The starting design is a 71-residue helical minibinder that lays its second and third helices against a loop-rich surface of its target, the restriction alleviation protein Lar from Mucilaginibacter.

Target sequence: MKGYVNIPGSIYCKLCKECGSRPVIARVADIGYVVKCSNSDDHYQTMPGLIDIEDWNRHNTITSASIDFNMPQRLAW

Starting binder: PSAVARRFLREIYQIYEEMKENPDAYLKLMKMLDRIIEEVDSDEEAVSLMIIMGMLFLKFRKERAAEEAAQ

Predicted starting complex, target first:
């Protein structure tokens, strides 16, 4: 395992508000996984643990008045 | 989805139901992330499974918080 996993383009997630890059999933040593910007470690990262795309999307939404949760509910399963 | 991915999906839902009776089952989800990455060959399937786990965990935490507030 290389320490991070690219999120396929078929899976919706907001782009990093700082740079516009798609997020990746990264392993944080023995703590868990984070969703982070693929371009910079200085941009938002979720708390290490389980994969929390909703938290990533929430913190990368520019509009503060409302949050439209459009999670990928339609999976190939 | 692959047979491996279908097996993991079933395991995820089984653990989610188990958490309703036993909160310690949450720890099984953390260990399962490592297994999914090693055993599921398709990045799309692996990431989808990992996202589903996160969604169920968030749902579980919200349900637990509501129960504690009601007590």
């Amino acid at each position: 395992m290389k320490g991070y996993v690219n999120i396929p383009g078929s899976i919706y997630c907001k782009l990093c508000k700082e740079c516009g890059s798609r997020p990746v999933i990264a392993r944080v040593a023995d703590i868990g996984y984070v969703v982070k910007c693929s371009n910079s470690d200085d941009h938002y990262q979720t708390m290490p643990g389980l994969i929390d795309i909703e938290d990533w999307n929430r913190h990368n939404t520019i509009t503060s008045a409302s949050i439209d949760f459009n999670m990928p509910q339609r999976l190939a399963w | 989805p692959s047979a491996v991915a279908r097996r993991f999906l079933r395991e995820i839902y089984q653990i989610y139901e188990e958490m309703k009776e036993n909160p310690d089952a949450y720890l099984k989800l953390m260990k399962m992330l490592d297994r999914i990455i090693e055993e599921v060959d398709s990045d799309e399937e692996a990431v989808s499974l990992m996202i589903i786990m996160g969604m169920l965990f968030l749902k579980f935490r919200k349900e637990r918080a509501a129960e504690e507030a009601a007590q």

Binder helix 2 covers the target's G49–L50 loop and strand residues R27 and Y33. Helix 3 meets a hydrophobic patch that includes target P8, I11, I25 and I51, while target W77 rests against helices 1 and 3. All structures and effects described here come from a computational model and have not been verified by experiment. Each step makes substitutions in the template, meaning the best design so far.

## Step 1: L33Q

What happens when L33Q puts a polar amide on the binding face of helix 2? Predicted affinity increases greatly. Like leucine, glutamine packs against target Y33 and L50, but it also hydrogen-bonds to the backbone of target G49. That bond probably explains the gain, which comes even though binder L58 loses its packing on target D52. This variant becomes the template.

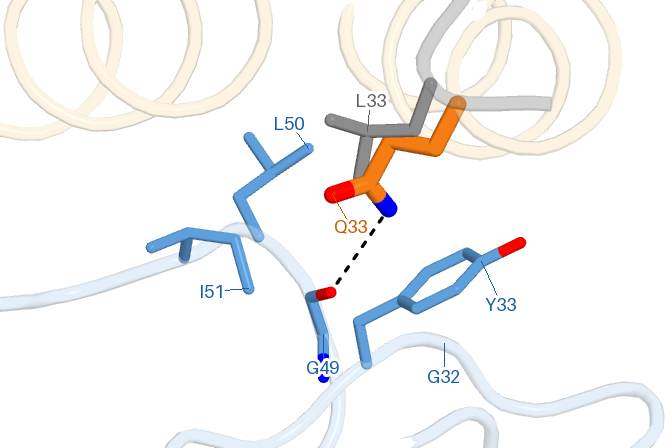
L33Q beside target Y33, G49 and L50, with the old side chain in gray, the new one in orange and target residues in blue. These views use one predicted model apiece and draw its polar contacts as dashes; the description keeps to bonds found in a majority of the models.

## Step 2: V47Y + M50L

How does helix 3 respond to V47Y + M50L? The pair is predicted to be strongly deleterious. In the template, V47 sits against target P8, I11 and I25, and M50 against target Y33 and I51. The variant cannot be placed reliably on the target. Tyrosine may be too large for the valine's site, but neither substitution is tested alone.

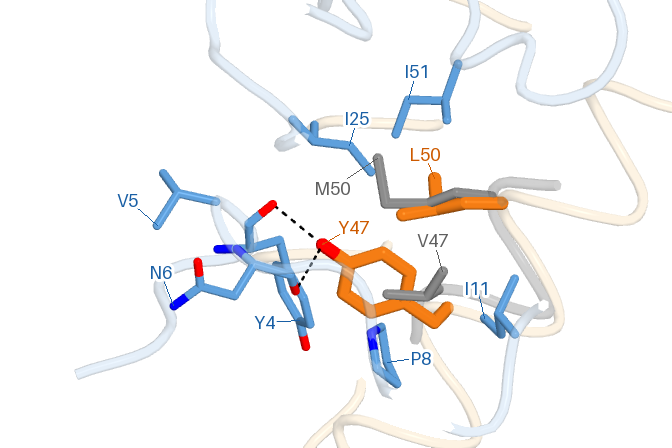
V47Y + M50L with target P8, I11, I25 and I51.

## Step 3: I37Y

Does helix 2 benefit from the larger side chain of I37Y? No, the variant underperforms in silico. Tyrosine keeps the contacts with target V5 and Y33 and reaches target K2, hydrogen-bonding to its backbone. Among other shifts, binder V47 loses target I11, so accommodating the ring may disturb more valuable packing.

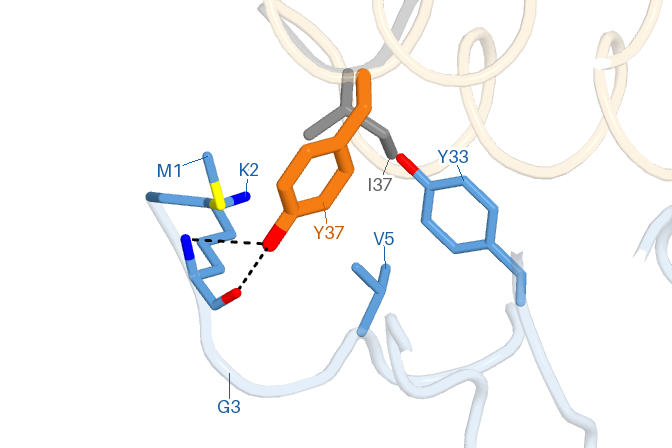
I37Y near target K2, V5 and Y33, with the old binder laid onto the new pose.

## Step 4: D34N

Can helix 2 give up a negative charge through D34N? Predicted affinity decreases when it does. Asparagine preserves the hydrogen bond to target Y33 but loses the salt bridge with target R27. Since the two side chains are similar in size, the charge is probably what matters.

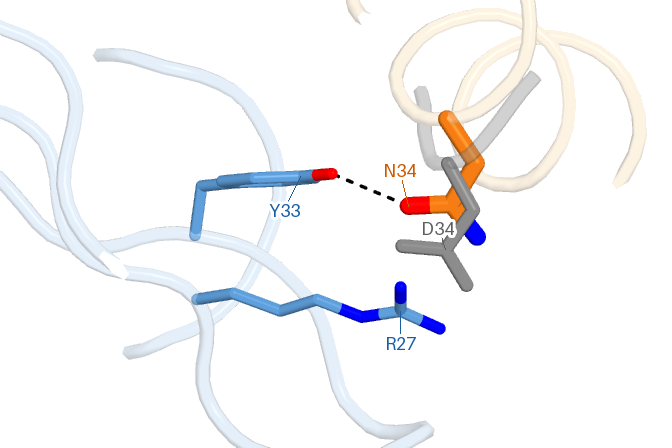
D34N with target R27 and Y33.

## Step 5: M30L + Q33V

What if M30L + Q33V places two branched, nonpolar residues on helix 2? The combination is predicted to be deleterious. Binder position 30 keeps target G49 but trades target L50 for G32. Valine retains only target Y33, giving up L50 and the G49 backbone bond. A looser hold on this loop is a plausible cause, though the step cannot divide the blame.

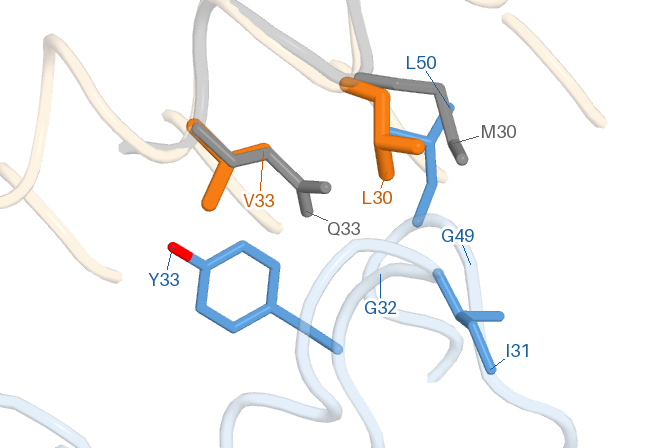
M30L + Q33V near target G32, Y33, G49 and L50, with the old binder laid onto the new pose.

## Step 6: F57Y

Does the hydroxyl added by F57Y matter? It is predicted to be neutral. Either ring reaches from helix 3 to target L50, and the hydroxyl finds no hydrogen-bond partner on the target. Binder M53 also comes against that leucine, without evident benefit. The template keeps F57.

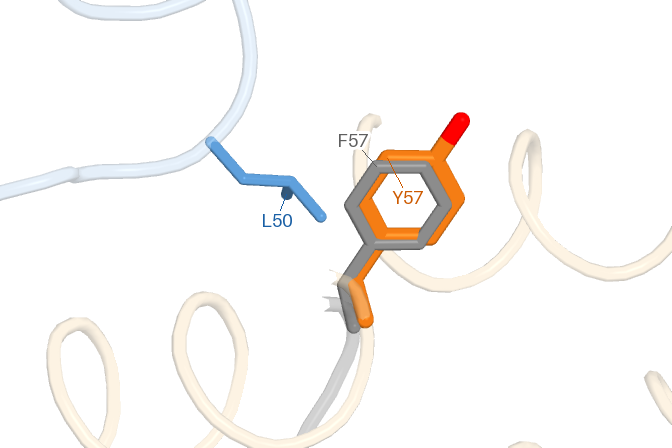
F57Y beside target L50.

## Step 7: M30I

How does M30I fare, exchanging a flexible chain on helix 2 for a branched one? It outperforms the template in silico. Isoleucine touches target G49 and L50, just as methionine does. Elsewhere, binder M53 gains target L50 and binder E44 loses target P8. These contacts do not clearly explain the gain, although a stiffer side chain may fit the loop better. I30 joins Q33 in the template.

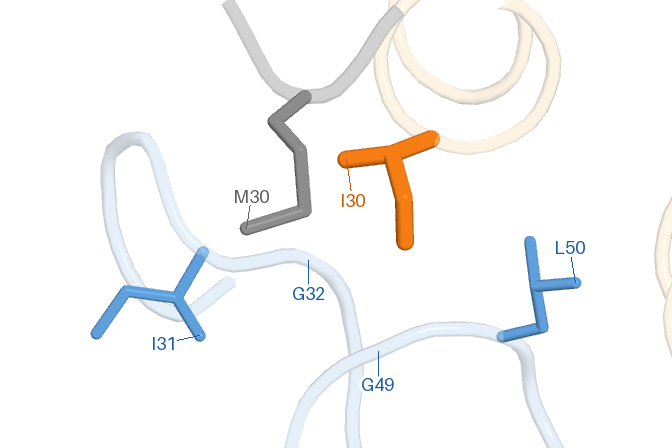
M30I with target G49 and L50.

## Step 8: L29K

Is there room for a charge next door, through L29K? Predicted affinity decreases sharply. Lysine still lies against target L50, and the binder even gains contacts elsewhere, so lost contacts are no explanation. One possibility is the cost of partly shielding a charged group from water beside a hydrophobic residue.

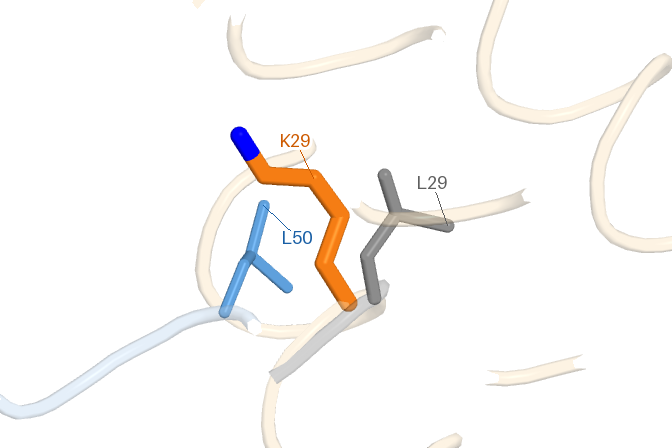
L29K beside target L50.

## Step 9: I30N + Q33M

What comes of I30N + Q33M, which moves the polar amide one turn along helix 2? The variant underperforms by a wide margin in silico. Asparagine leaves target G49 and L50 and only grazes target I31. Methionine keeps the packing on target Y33 and L50 but lacks the G49 backbone bond. Either loss, or both, could be responsible.

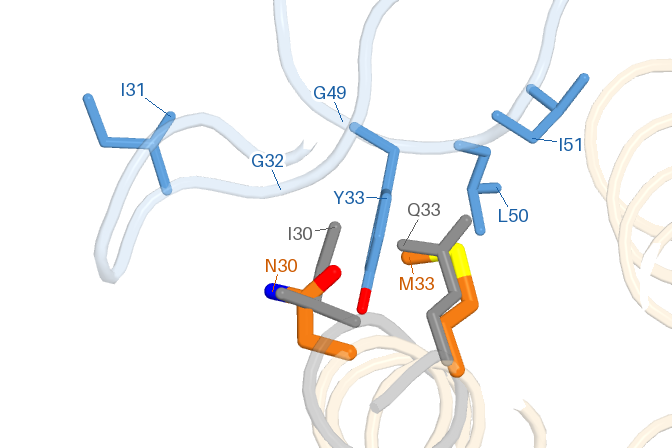
I30N + Q33M with target I31, Y33, G49 and L50.

## Step 10: Q33V

What does Q33V do on its own? It is predicted to be highly deleterious. The short valine touches target Y33 but loses both target L50 and the G49 backbone bond. Binder M50 also parts from target Y33, and binder A5 and L49 from target W77. Valine appears to lack the reach and polarity this site favors.

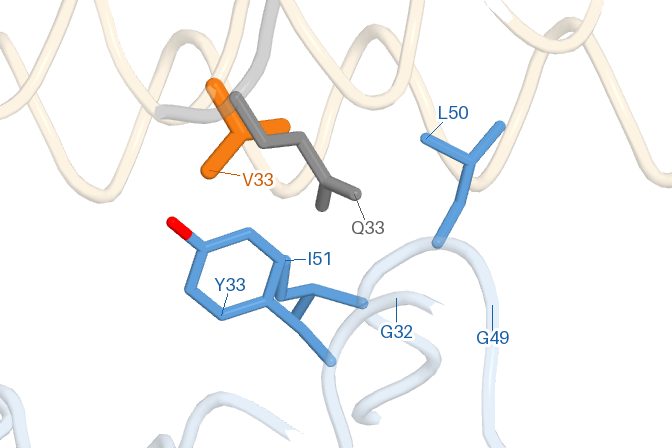
Q33V with target Y33, G49 and L50.

## Step 11: A5S

Does A5S, over in helix 1, make a difference? Predicted affinity stays about the same. Alanine rests against target W77, whereas serine has no lasting target contact, and binder L9 loses that tryptophan too. This suggests that helix 1 packing on W77 contributes little. The template retains A5.

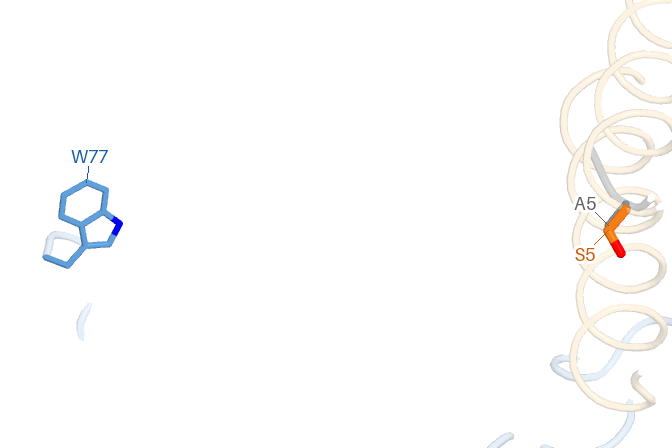
A5S with target W77.

## Step 12: Q33Y

Can an aromatic polar residue replace glutamine, as in Q33Y? Not fully, since the variant underperforms in silico. The new tyrosine packs against target Y33, L50 and I51, and bonds to the target backbone at I51 instead of G49. Binder P1, A5 and L9 lose target W77. The replacement bond may only partly compensate for the original.

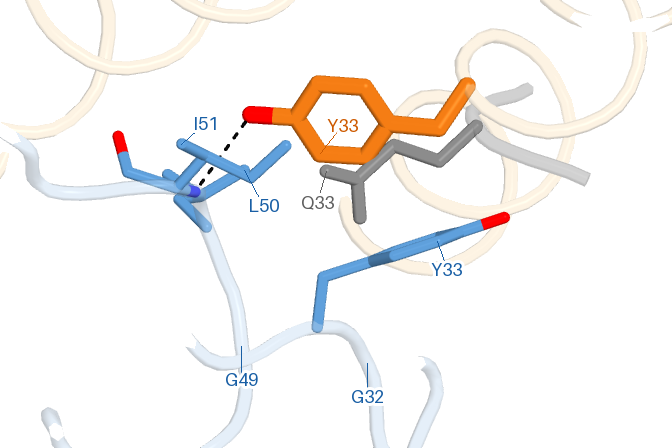
Q33Y among target Y33, G49, L50 and I51.

## Step 13: Q33L

With I30 in place, what happens when Q33L restores the starting leucine? There is a large decrease in predicted affinity. Packing on target Y33 and L50 survives, but the G49 backbone bond disappears, along with some contacts to target W77. This mirrors step 1 and supports the view that packing alone is insufficient here.

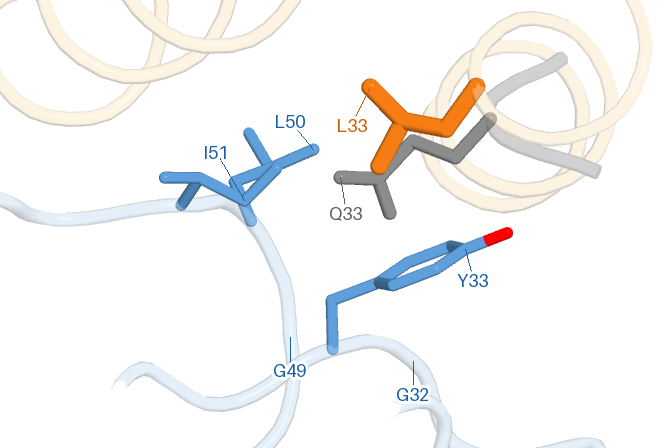
Q33L with target Y33, G49 and L50.

## Step 14: I37A + V47R

How does the interface take I37A + V47R? The pair is predicted to be severely deleterious. The template's I37 covers target V5 and Y33, and its V47 meets target P8, I11 and I25, but the variant yields no trustworthy bound arrangement. Alanine may leave a gap, while arginine may force bulk and charge into a nonpolar site. Their effects cannot be separated.

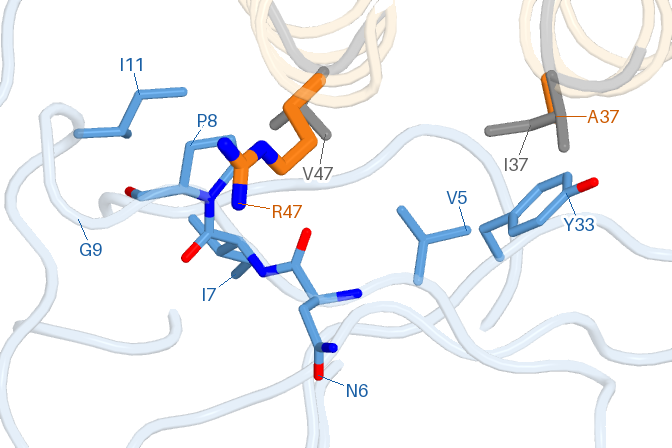
I37A + V47R near target V5, P8, I11 and Y33, with the variant laid onto the earlier design's pose.

## Step 15: M53A + L58K

What if M53A + L58K trims one helix 3 side chain and gives another a charge? The pair is predicted to be beneficial. Where leucine only brushes target D52, lysine forms salt bridges with target D52 and E54, despite the like charge of target R58 nearby. Alanine gives up most of methionine's contact with target L50, and binder Q33 adds a bond to the backbone of target I51. The salt bridges offer a plausible explanation, but neither substitution is isolated. Both enter the template.

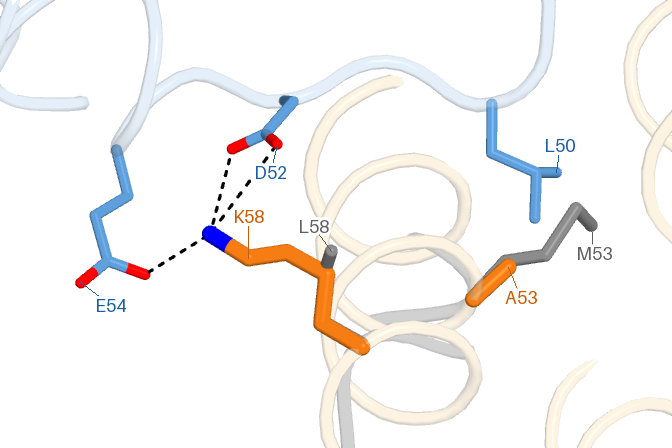
M53A + L58K with target L50, D52 and E54.

## Step 16: Q33V

Does this updated template tolerate Q33V? Predicted affinity again decreases, though less steeply than in step 10. Valine touches target Y33 and I51 but loses target L50 and the backbone bonds to G49 and I51. Glutamine's hold on the loop seems to matter even with binder K58 present.

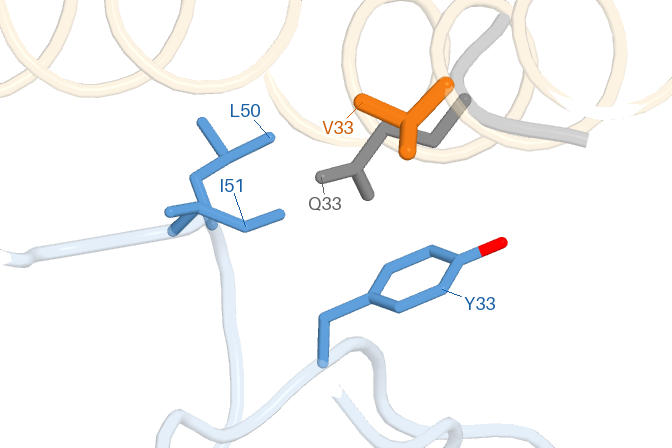
Q33V near target Y33, L50 and I51, with the old binder laid onto the new pose.

## Step 17: I30L

Does moving a side chain's branch point with I30L change anything? The variant performs about as well as the template in silico. Leucine keeps the contacts with target G49 and L50, and binder Y26 also meets L50. Either isomer appears to suit the loop, and the template keeps I30.

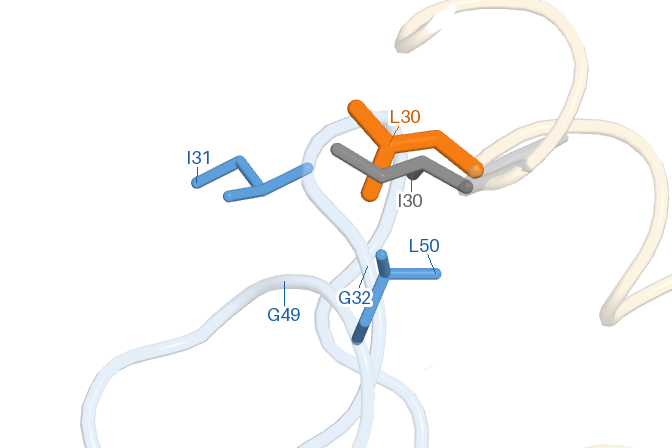
I30L with target G49 and L50.

## What the predictions favor

The best design of the series carries M30I + L33Q + M53A + L58K. It far outperforms the start in silico, and its interface is modelled with confidence.

Final binder: PSAVARRFLREIYQIYEEMKENPDAYLKLIKMQDRIIEEVDSDEEAVSLMIIAGMLFKKFRKERAAEEAAQ

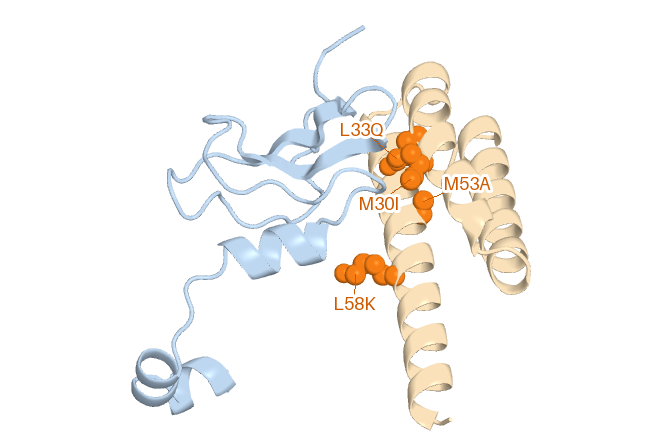
The whole final complex, with the target in pale blue, the binder in pale orange and side chains that differ from the start as orange spheres.

The predictions favor a binder that surrounds target L50 with nonpolar side chains while hydrogen-bonding to the neighboring backbone. Glutamine at binder position 33 supplies those bonds and outperforms leucine, valine and tyrosine. Around it, the favored residues are leucine at 29, isoleucine or leucine at 30, and phenylalanine or tyrosine at 57.

Binder I37, V47, M50 and I51 cover the adjoining hydrophobic surface, although I51 is never varied. Charges are favored where they have partners: binder D34 opposite target R27, and K58, tested only together with A53, opposite target D52 and E54. Helix 1 contacts with target W77 appear dispensable.

The predictions argue against lysine at binder position 29, a nonpolar residue at 33, loss of the charge at 34 and tyrosine at 37. On the evidence of paired substitutions only, they also discourage asparagine at 30 and bulky or charged residues at 47.